Editing an antibody Fv against CyaY

Our target is the iron-sulfur cluster assembly protein CyaY from Azotobacter vinelandii.

Target sequence: MSLTEARFHELIDDLQQNVEDVFEDSDLDVDLENSAGVLSVRFENGSQLILSRQEPLRQLWLAARSGGFHFDYDEAGGRWICDASGDSLGELLARVTLEQIGEELEFPEL

Starting antibody: VH: QVTLVESGGGVVQPGRSLRLSCAFSGFSLSTSGMGVGWIRQAPGKGLEWVAHIYWEDDKYYNPALKSRFTISRDNSKNTLYLQMNSLRAEDTAVYFCARIYWSNDFLFDYWGQGTTVTVSS VL: DIQMTQSPSFLSASVGDRVSITCKASQDIKRYVAWYQQKPGKAPKLLIYYASYLQSGVPDRFSGSGSGTDFTLTISSLQPEDFATYYCQQYYSYPWTFGQGTKLEIK

A model of the two together, with the target as the first chain:
């Protein structure tokens, strides 16, 4: 079942808020910017994560130090799944955060 | 305006070394999501990926070349380098410098005009 | 290494024609394909990424399609400036590899 445009944007807004909440609830000094549908997470060491919405394919894209990752929403599981690896967004965010700043964070089912 | 200009090509004998430079402007490699890399094209042949470097200094190499080629950068000069050691005849090619940016899925969106390396005895 | 095989190697066409160029990957690469245009003596130019996304500044007569192993670049109405060599590239896994090219010539 494909997502409607409105449903897609609601899901992206929800995931971006969850990601912001994880970083805001952490002890990490991060700069969060959400502008024009793009969430930017800038760490104290200058490293960055970029989460952008790609409406034509109903995808979330993550840009990290290690490259670009593309996620489809799994309605049955209620989370975003990487098309290449099968990792959830939460798993991949935890991995790239550890790689980029050496911190272990726990993300909800995303 | 994004530009990339390669230099340092020339004619060299097999077994020698050569360092290529790419001076770029209109962007900074310190910008998150940015990268630059080298792609080569032998005469009459297709394209071959050589190496690239991302804004945090993560480097990726074609494994066939990794033992002989080293990519590096100097952010204060907006310059990318390719150190090529133990050159062989099959390294004869035009070497292009190209920019990578996150918004087009980390692909090569701007290219220089290339510099020619000829390895000949 | 992932092999990218393009067909045809050469294509003759007239201005105004619709043309298609195909690229086949040696394994499933999802949608991780890009297309480049190269004119003689010039650097390549990025046209398409992630199988179907049009690069900024590229005319909308260019389109890309496919997933898995089979990919197509289509030019809907050929213009004089479109006569060039076209390359596909996979970026699913390292090393990044290109197809051998398709030369599009004026008929």
């Amino acid at each position: 079942m494909s997502l409607t445009e409105a449903r897609f944007h609601e899901l992206i807004d929800d995931l971006q808020q969850n990601v912001e909440d994880v970083f805001e609830d952490s002890d990490l000094d991060v700069d969060l910017e959400n502008s024009a549908g793009v969430l930017s997470v800038r760490f104290e060491n200058g490293s960055q994560l970029i989460l952008s919405r790609q409406e034509p394919l109903r995808q979330l894209w993550l840009a990290a130090r290690s490259g670009g990752f593309h996620f489809d929403y799994d309605e049955a599981g209620g989370r975003w799944i990487c098309d290449a690896s099968g990792d959830s967004l939460g798993e991949l965010l935890a991995r790239v955060t550890l790689e980029q700043i050496g911190e272990e964070l726990e993300f909800p089912e995303l | 305006q994004v530009t990339l200009v390669e230099s340092g090509g020339g004619v060299v004998q097999p077994g020698r070394s050569l360092r290529l430079s790419c001076a770029f402007s209109g962007f900074s490699l310190s910008t998150s999501g940015m990268g630059v890399g080298w792609i080569r094209q032998a005469p009459g042949k297709g394209l071959e990926w050589v190496a690239h470097i991302y804004w945090e200094d993560d480097k990726y190499y074609n494994p066939a070349l990794k033992s002989r080629f080293t990519i590096s950068r100097d952010n204060s000069k907006n310059t990318l380098y390719l150190q090529m050691n133990s050159l062989r005849a099959e390294d004869t090619a035009v070497y292009f410098c190209a920019r990578i940016y996150w918004s087009n899925d980390f692909l090569f969106d701007y290219w220089g005009q290339g510099t020619t390396v000829t390895v000949s005895s | 290494d992932i092999q990218m095989t393009q067909s045809p190697s050469f294509l003759s066409a007239s201005v105004g024609d619709r043309v298609s160029i195909t690229c086949k990957a040696s394994q499933d690469i999802k949608r991780y394909v890009a297309w480049y245009q190269q004119k003689p003596g010039k650097a390549p130019k990025l046209l398409i990424y992630y199988a179907s996304y049009l690069q900024s500044g590229v005319p909308d007569r260019f389109s890309g399609s496919g997933s898995g192993t089979d990919f197509t670049l289509t030019i809907s109405s050929l213009q004089p400036e479109d006569f060039a060599t076209y390359y596909c590239q996979q970026y699913y896994s390292y090393p990044w590899t290109f197809g051998q090219g398709t030369k599009l010539e004026i008929k």

Every structure and binding outcome here comes from a model, and none has been measured.

We begin with heavy D58W in CDR-H2, numbering each chain sequentially. The variant's predicted affinity falls sharply. The aspartate forms a salt bridge with target R65, and with tryptophan there the model cannot place the antibody reliably. A bulky, neutral ring is probably a poor substitute for an acid beside that arginine. The starting design remains the current lead.

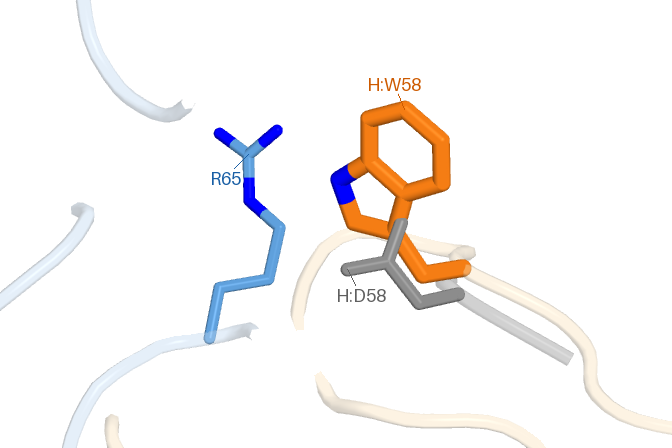
Heavy D58W with target R65, showing the old side chain in gray, the new one in orange and the target in blue. Here and below, any dashes link polar atoms that lie close in one sampled model; the discussion ignores those that don't recur across predictions.

Introducing heavy S32E and M34V in CDR-H1, with heavy S103G in CDR-H3, leaves predicted affinity about the same. Heavy position 32 exchanges a hydrogen bond to target Q48 for a salt bridge to target R42, while heavy E56 loses its hydrogen bond to target S47. The other two positions make no consistent contact. Gains and losses may cancel, and we keep the current lead.

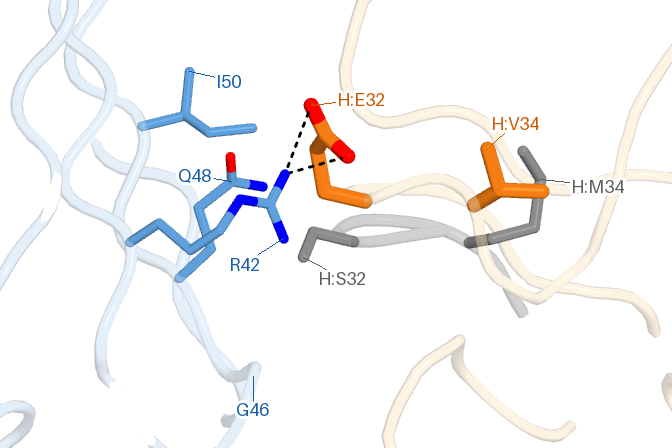
Heavy S32E and M34V with target R42, G46, Q48 and I50.

The next change is heavy S103G alone, and the computed verdict is stabilizing for binding. Neither serine nor glycine holds a contact with the target, so contacts do not explain the gain. Perhaps glycine lets CDR-H3 adopt a more comfortable shape. This variant becomes the current lead.

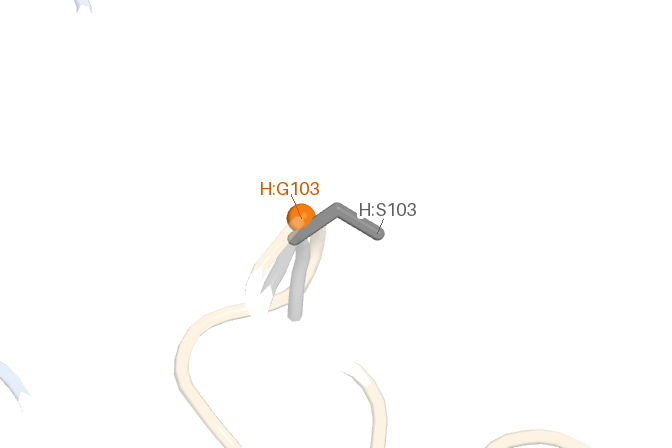
Heavy S103G, with no target residue near enough to be drawn.

If we now add heavy G33A and M34V in CDR-H1 and light Y94T in CDR-L3, the prediction is essentially no change. The new alanine rests against target Q48, while the other two positions have no lasting contact. Nearby, heavy S32 moves its packing from target Q48 to S47 and R65, and heavy E56 loses its hydrogen bond to target S47. This looks like a reshuffling, and we leave the edits behind.

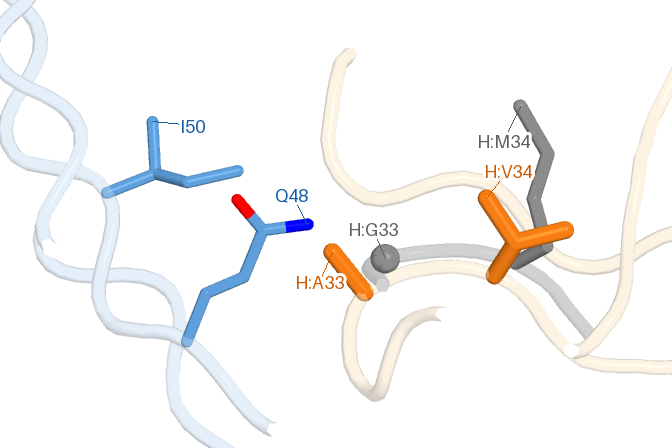
Heavy G33A and M34V with target Q48 and I50.

For the variant with heavy W55Q, heavy F106Y and light Y50M, predicted affinity decreases. Heavy W55 lies against target A64 and R65, whereas glutamine only grazes target G46 through Q48. In CDR-L2, methionine keeps much of the packing of light Y50 but loses its hydrogen bonds to target Q59 and D83. Heavy Y106 gains a hydrogen bond to the backbone of target A64, but heavy E56 loses its salt bridge. The losses seem to dominate, though we cannot blame a single edit, and the current lead stays.

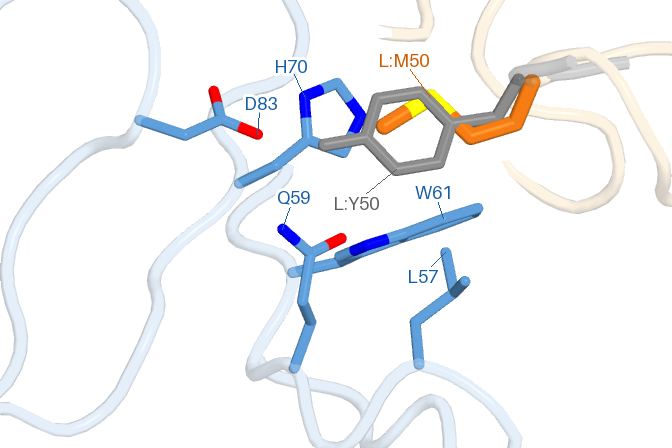
Light Y50M with target L57, Q59, W61, H70 and D83.

Introducing heavy E56H and D58E with light R31D and Y49W greatly lowers predicted affinity. In the current lead, both heavy-chain acids pair with target R65, light R31 touches target L57, and the framework residue light Y49 meets target W61. The variant has no dependable pose. Disturbing the acid pair is one plausible cause, as is putting a carboxylate beside a leucine. We discard the set.

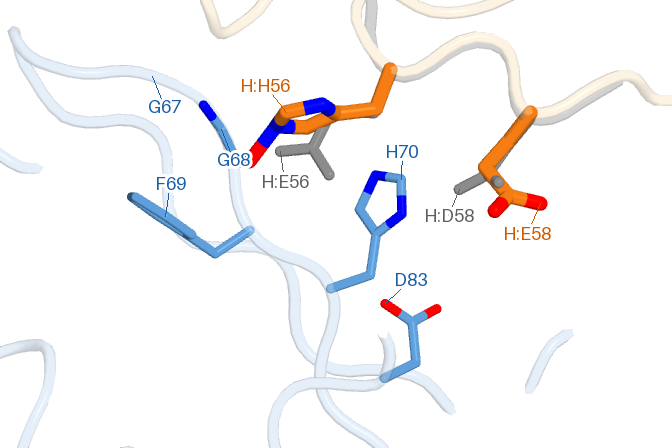
Heavy E56H and D58E, with the old binder overlaid on the new pose, and target G67, G68, F69, H70 and D83.

Our next step combines heavy G33V, M34V, Y101T and G103S with light Y94T, and the modelled verdict is stabilizing. Of these positions, only heavy 33 makes a steady contact: valine reaches target I50, a hydrophobic match that glycine cannot offer. That is an attractive explanation, especially as heavy M34V and light Y94T brought no gain alongside alanine, but the two CDR-H3 edits prevent us from isolating it. We carry all five forward, so heavy 103 is serine again.

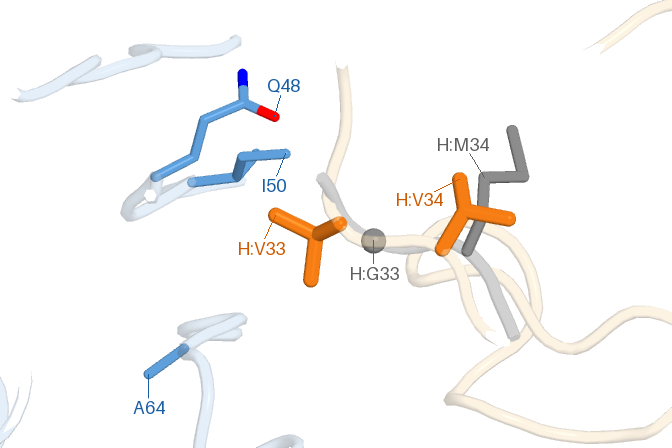
Heavy G33V and M34V with target Q48, I50 and A64.

If heavy W55Q goes in with light R31W and Y50N, predicted binding is severely impaired. Heavy W55 now packs against target G46 and S47, light R31 meets target L57, and light Y50 spans target L57, Q59, W61 and H70. The model finds no convincing arrangement for the variant. Replacing two aromatic side chains with smaller amides may remove too much packing, and the new tryptophan may crowd its site. None is kept.

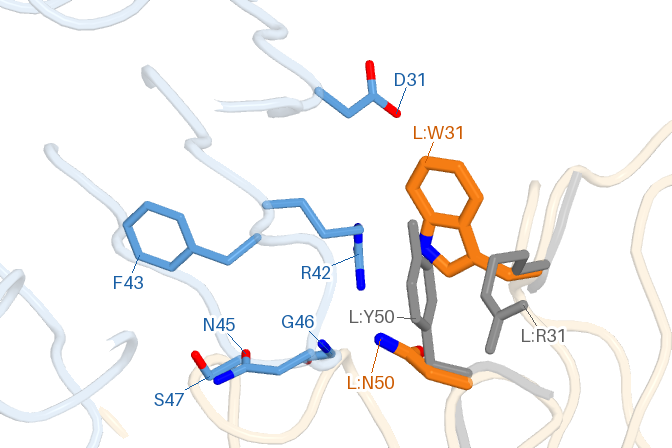
Light Y50N and R31W, with the old binder overlaid on the new pose, and target D31, R42, F43, N45, G46 and S47.

With heavy E56S, D58Y and F106Q, the variant's predicted affinity drops steeply. These edits remove both acids that pair with target R65, along with the ring covering target A63, G67 and G68. Such small residues leave a shallow surface that should suit phenylalanine better than glutamine. The resulting pose is too uncertain to interpret, and the current lead stands.

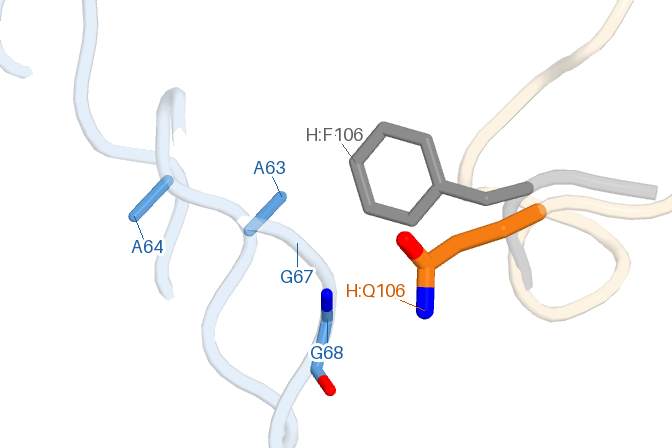
Heavy F106Q with target A63, A64, G67 and G68.

Introducing heavy W55Y and S103Q with light Y53F increases predicted affinity. Heavy Y55 preserves the packing on target G46 and S47 and adds a hydrogen bond to the backbone of target N45. In CDR-L2, light F53 gives up contact with target P56 but retains Q54, L57 and W61. Heavy 103 still has no regular partner. The added hydrogen bond may help, although the edits are not separated, and together they give us a new current lead.

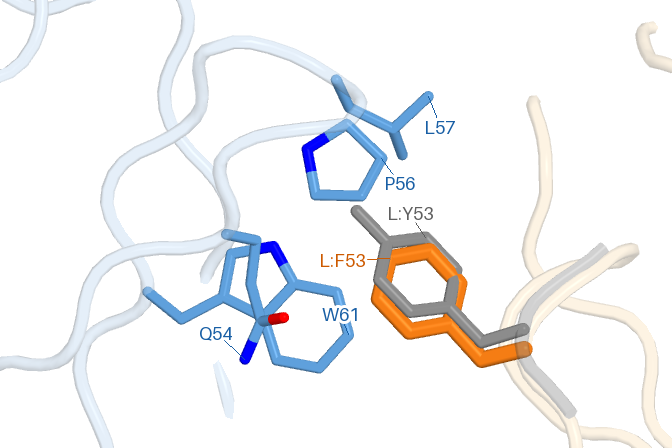
Light Y53F with target Q54, P56, L57 and W61.

Next come heavy Y55F and T101E, and the computed verdict is neutral. Phenylalanine loses the hydrogen bond to target N45, keeps the packing on G46 and S47, and also reaches R65. Heavy 101 has no steady contact in either form. The new packing may compensate, or the ring may simply matter more than its hydroxyl. We stay with the current lead.

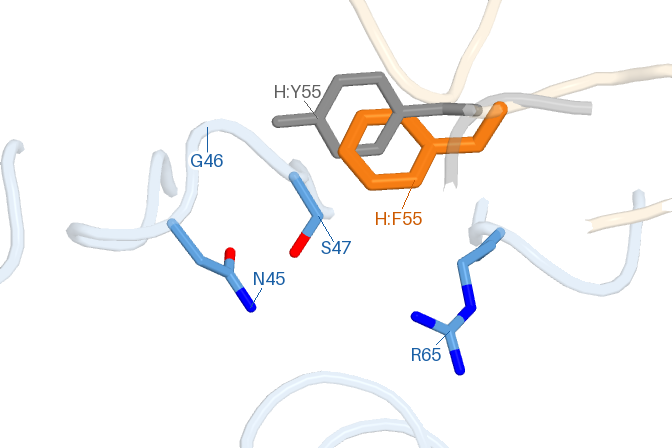
Heavy Y55F with target N45, G46, S47 and R65.

If we introduce heavy W102L and light F53I, the prediction is weaker binding. In CDR-H3, leucine still touches target I50 and A63, but heavy V33 loses its contacts with both. Light I53 keeps target L57 and W61 while losing Q54. The larger aromatic side chains probably fill these sites better, so we retain them.

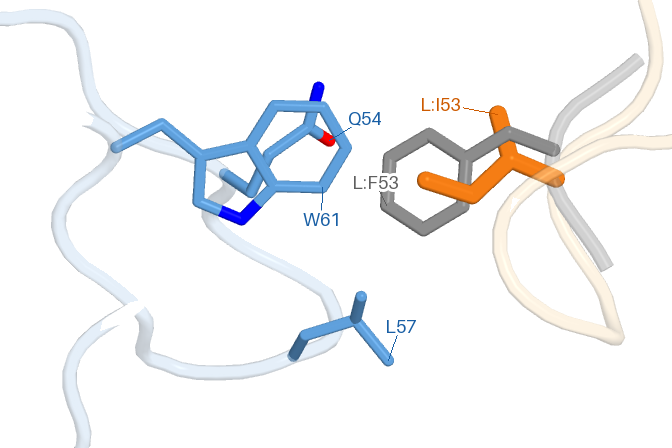
Light F53I with target Q54, L57 and W61.

For the variant carrying heavy V33M and W102I with light F53Y, predicted affinity is much lower. The pose shifts, and both heavy positions leave target I50: methionine moves to target Q48, A64 and R65, and isoleucine sits on A63 and A64. Light Y53 gains a hydrogen bond to target Q54 but loses L57, and heavy S32 and Y55 lose their hydrogen bonds to the target backbone. Reshaping the hydrophobic pair may have dislodged its neighbours. We set these edits aside.

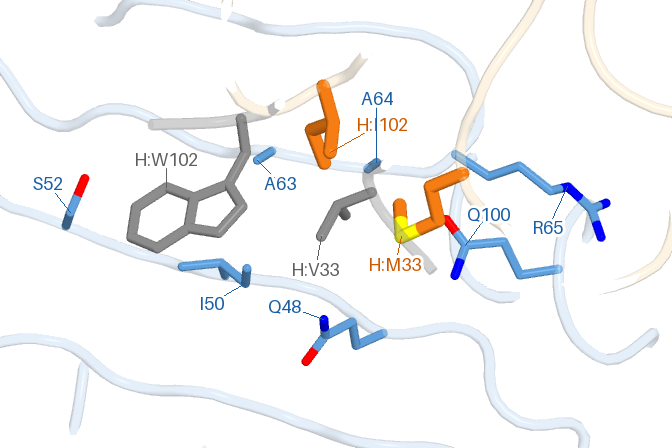
Heavy V33M and W102I with target residues including Q48, I50, A63, A64 and R65.

Introducing heavy T31D and H52V with light F53Y decreases predicted affinity. In CDR-H1, heavy 31 goes from brushing target R42 and Q48 to making a backbone hydrogen bond with R42. However, heavy S32 loses its packing on target S47 and its hydrogen bond to the Q48 backbone. Heavy 52, in CDR-H2, has no steady contact before or after, and light 53 keeps the same partners. The cost may therefore lie in how the heavy loops are positioned, and we keep none of these edits.

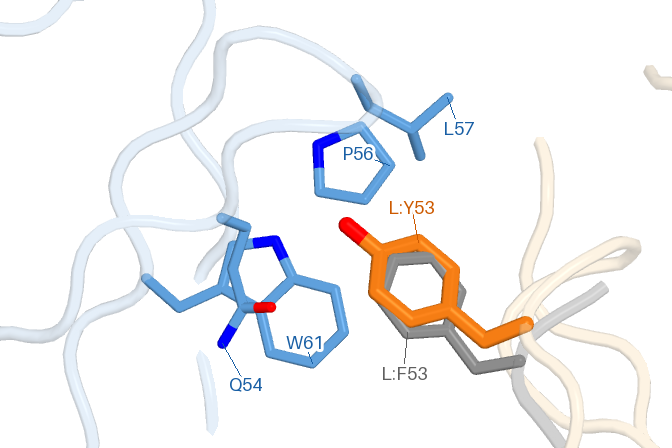
Light F53Y with target Q54, P56, L57 and W61.

The best design overall thus carries heavy G33V, M34V, W55Y, Y101T and S103Q, with light Y53F and Y94T. It is predicted to bind far better than the starting antibody, and the model is confident about its interface.

Final sequence: VH: QVTLVESGGGVVQPGRSLRLSCAFSGFSLSTSVVGVGWIRQAPGKGLEWVAHIYYEDDKYYNPALKSRFTISRDNSKNTLYLQMNSLRAEDTAVYFCARITWQNDFLFDYWGQGTTVTVSS VL: DIQMTQSPSFLSASVGDRVSITCKASQDIKRYVAWYQQKPGKAPKLLIYYASFLQSGVPDRFSGSGSGTDFTLTISSLQPEDFATYYCQQYYSTPWTFGQGTKLEIK

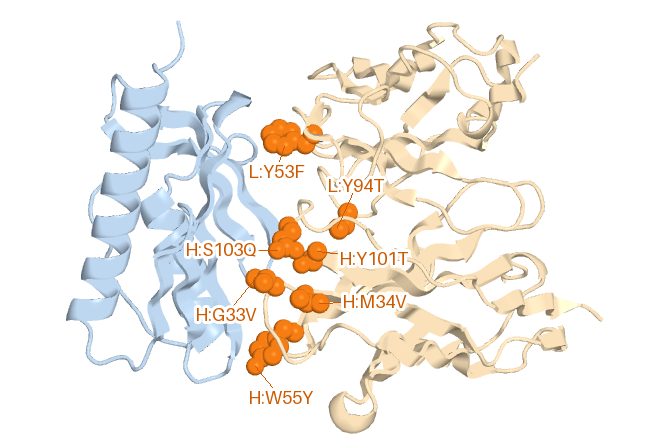
The final complex, with the target in pale blue, the binder in pale orange and side chains that differ from the start as orange spheres.

So what does CyaY want from a binder? The predictions favor hydrophobic cover over target I50 and A63, from a compact valine at heavy 33 and a tryptophan at heavy 102, with heavy F106 lying across target G67 and G68. They favor acids at heavy 56 and 58 beside target R65, and the clearest evidence is for the salt bridge from heavy D58. At heavy 55, either tyrosine or phenylalanine appears to suit target G46 and S47, while heavy S32 hydrogen bonds to the neighbouring backbone.

Around target L57, W61 and H70, the favored design places aromatic rings at light 32, 49, 50 and 53. Light Y32 and Y50 also hydrogen bond to target D83, and heavy D105 to target H70.

The predictions argue against putting bulky neutral residues in place of heavy D58, and against trading interface rings for amides or aliphatic side chains, even when a hydrogen bond appears elsewhere. Because most edits arrive in groups, these preferences are firmer for each patch than for any single position.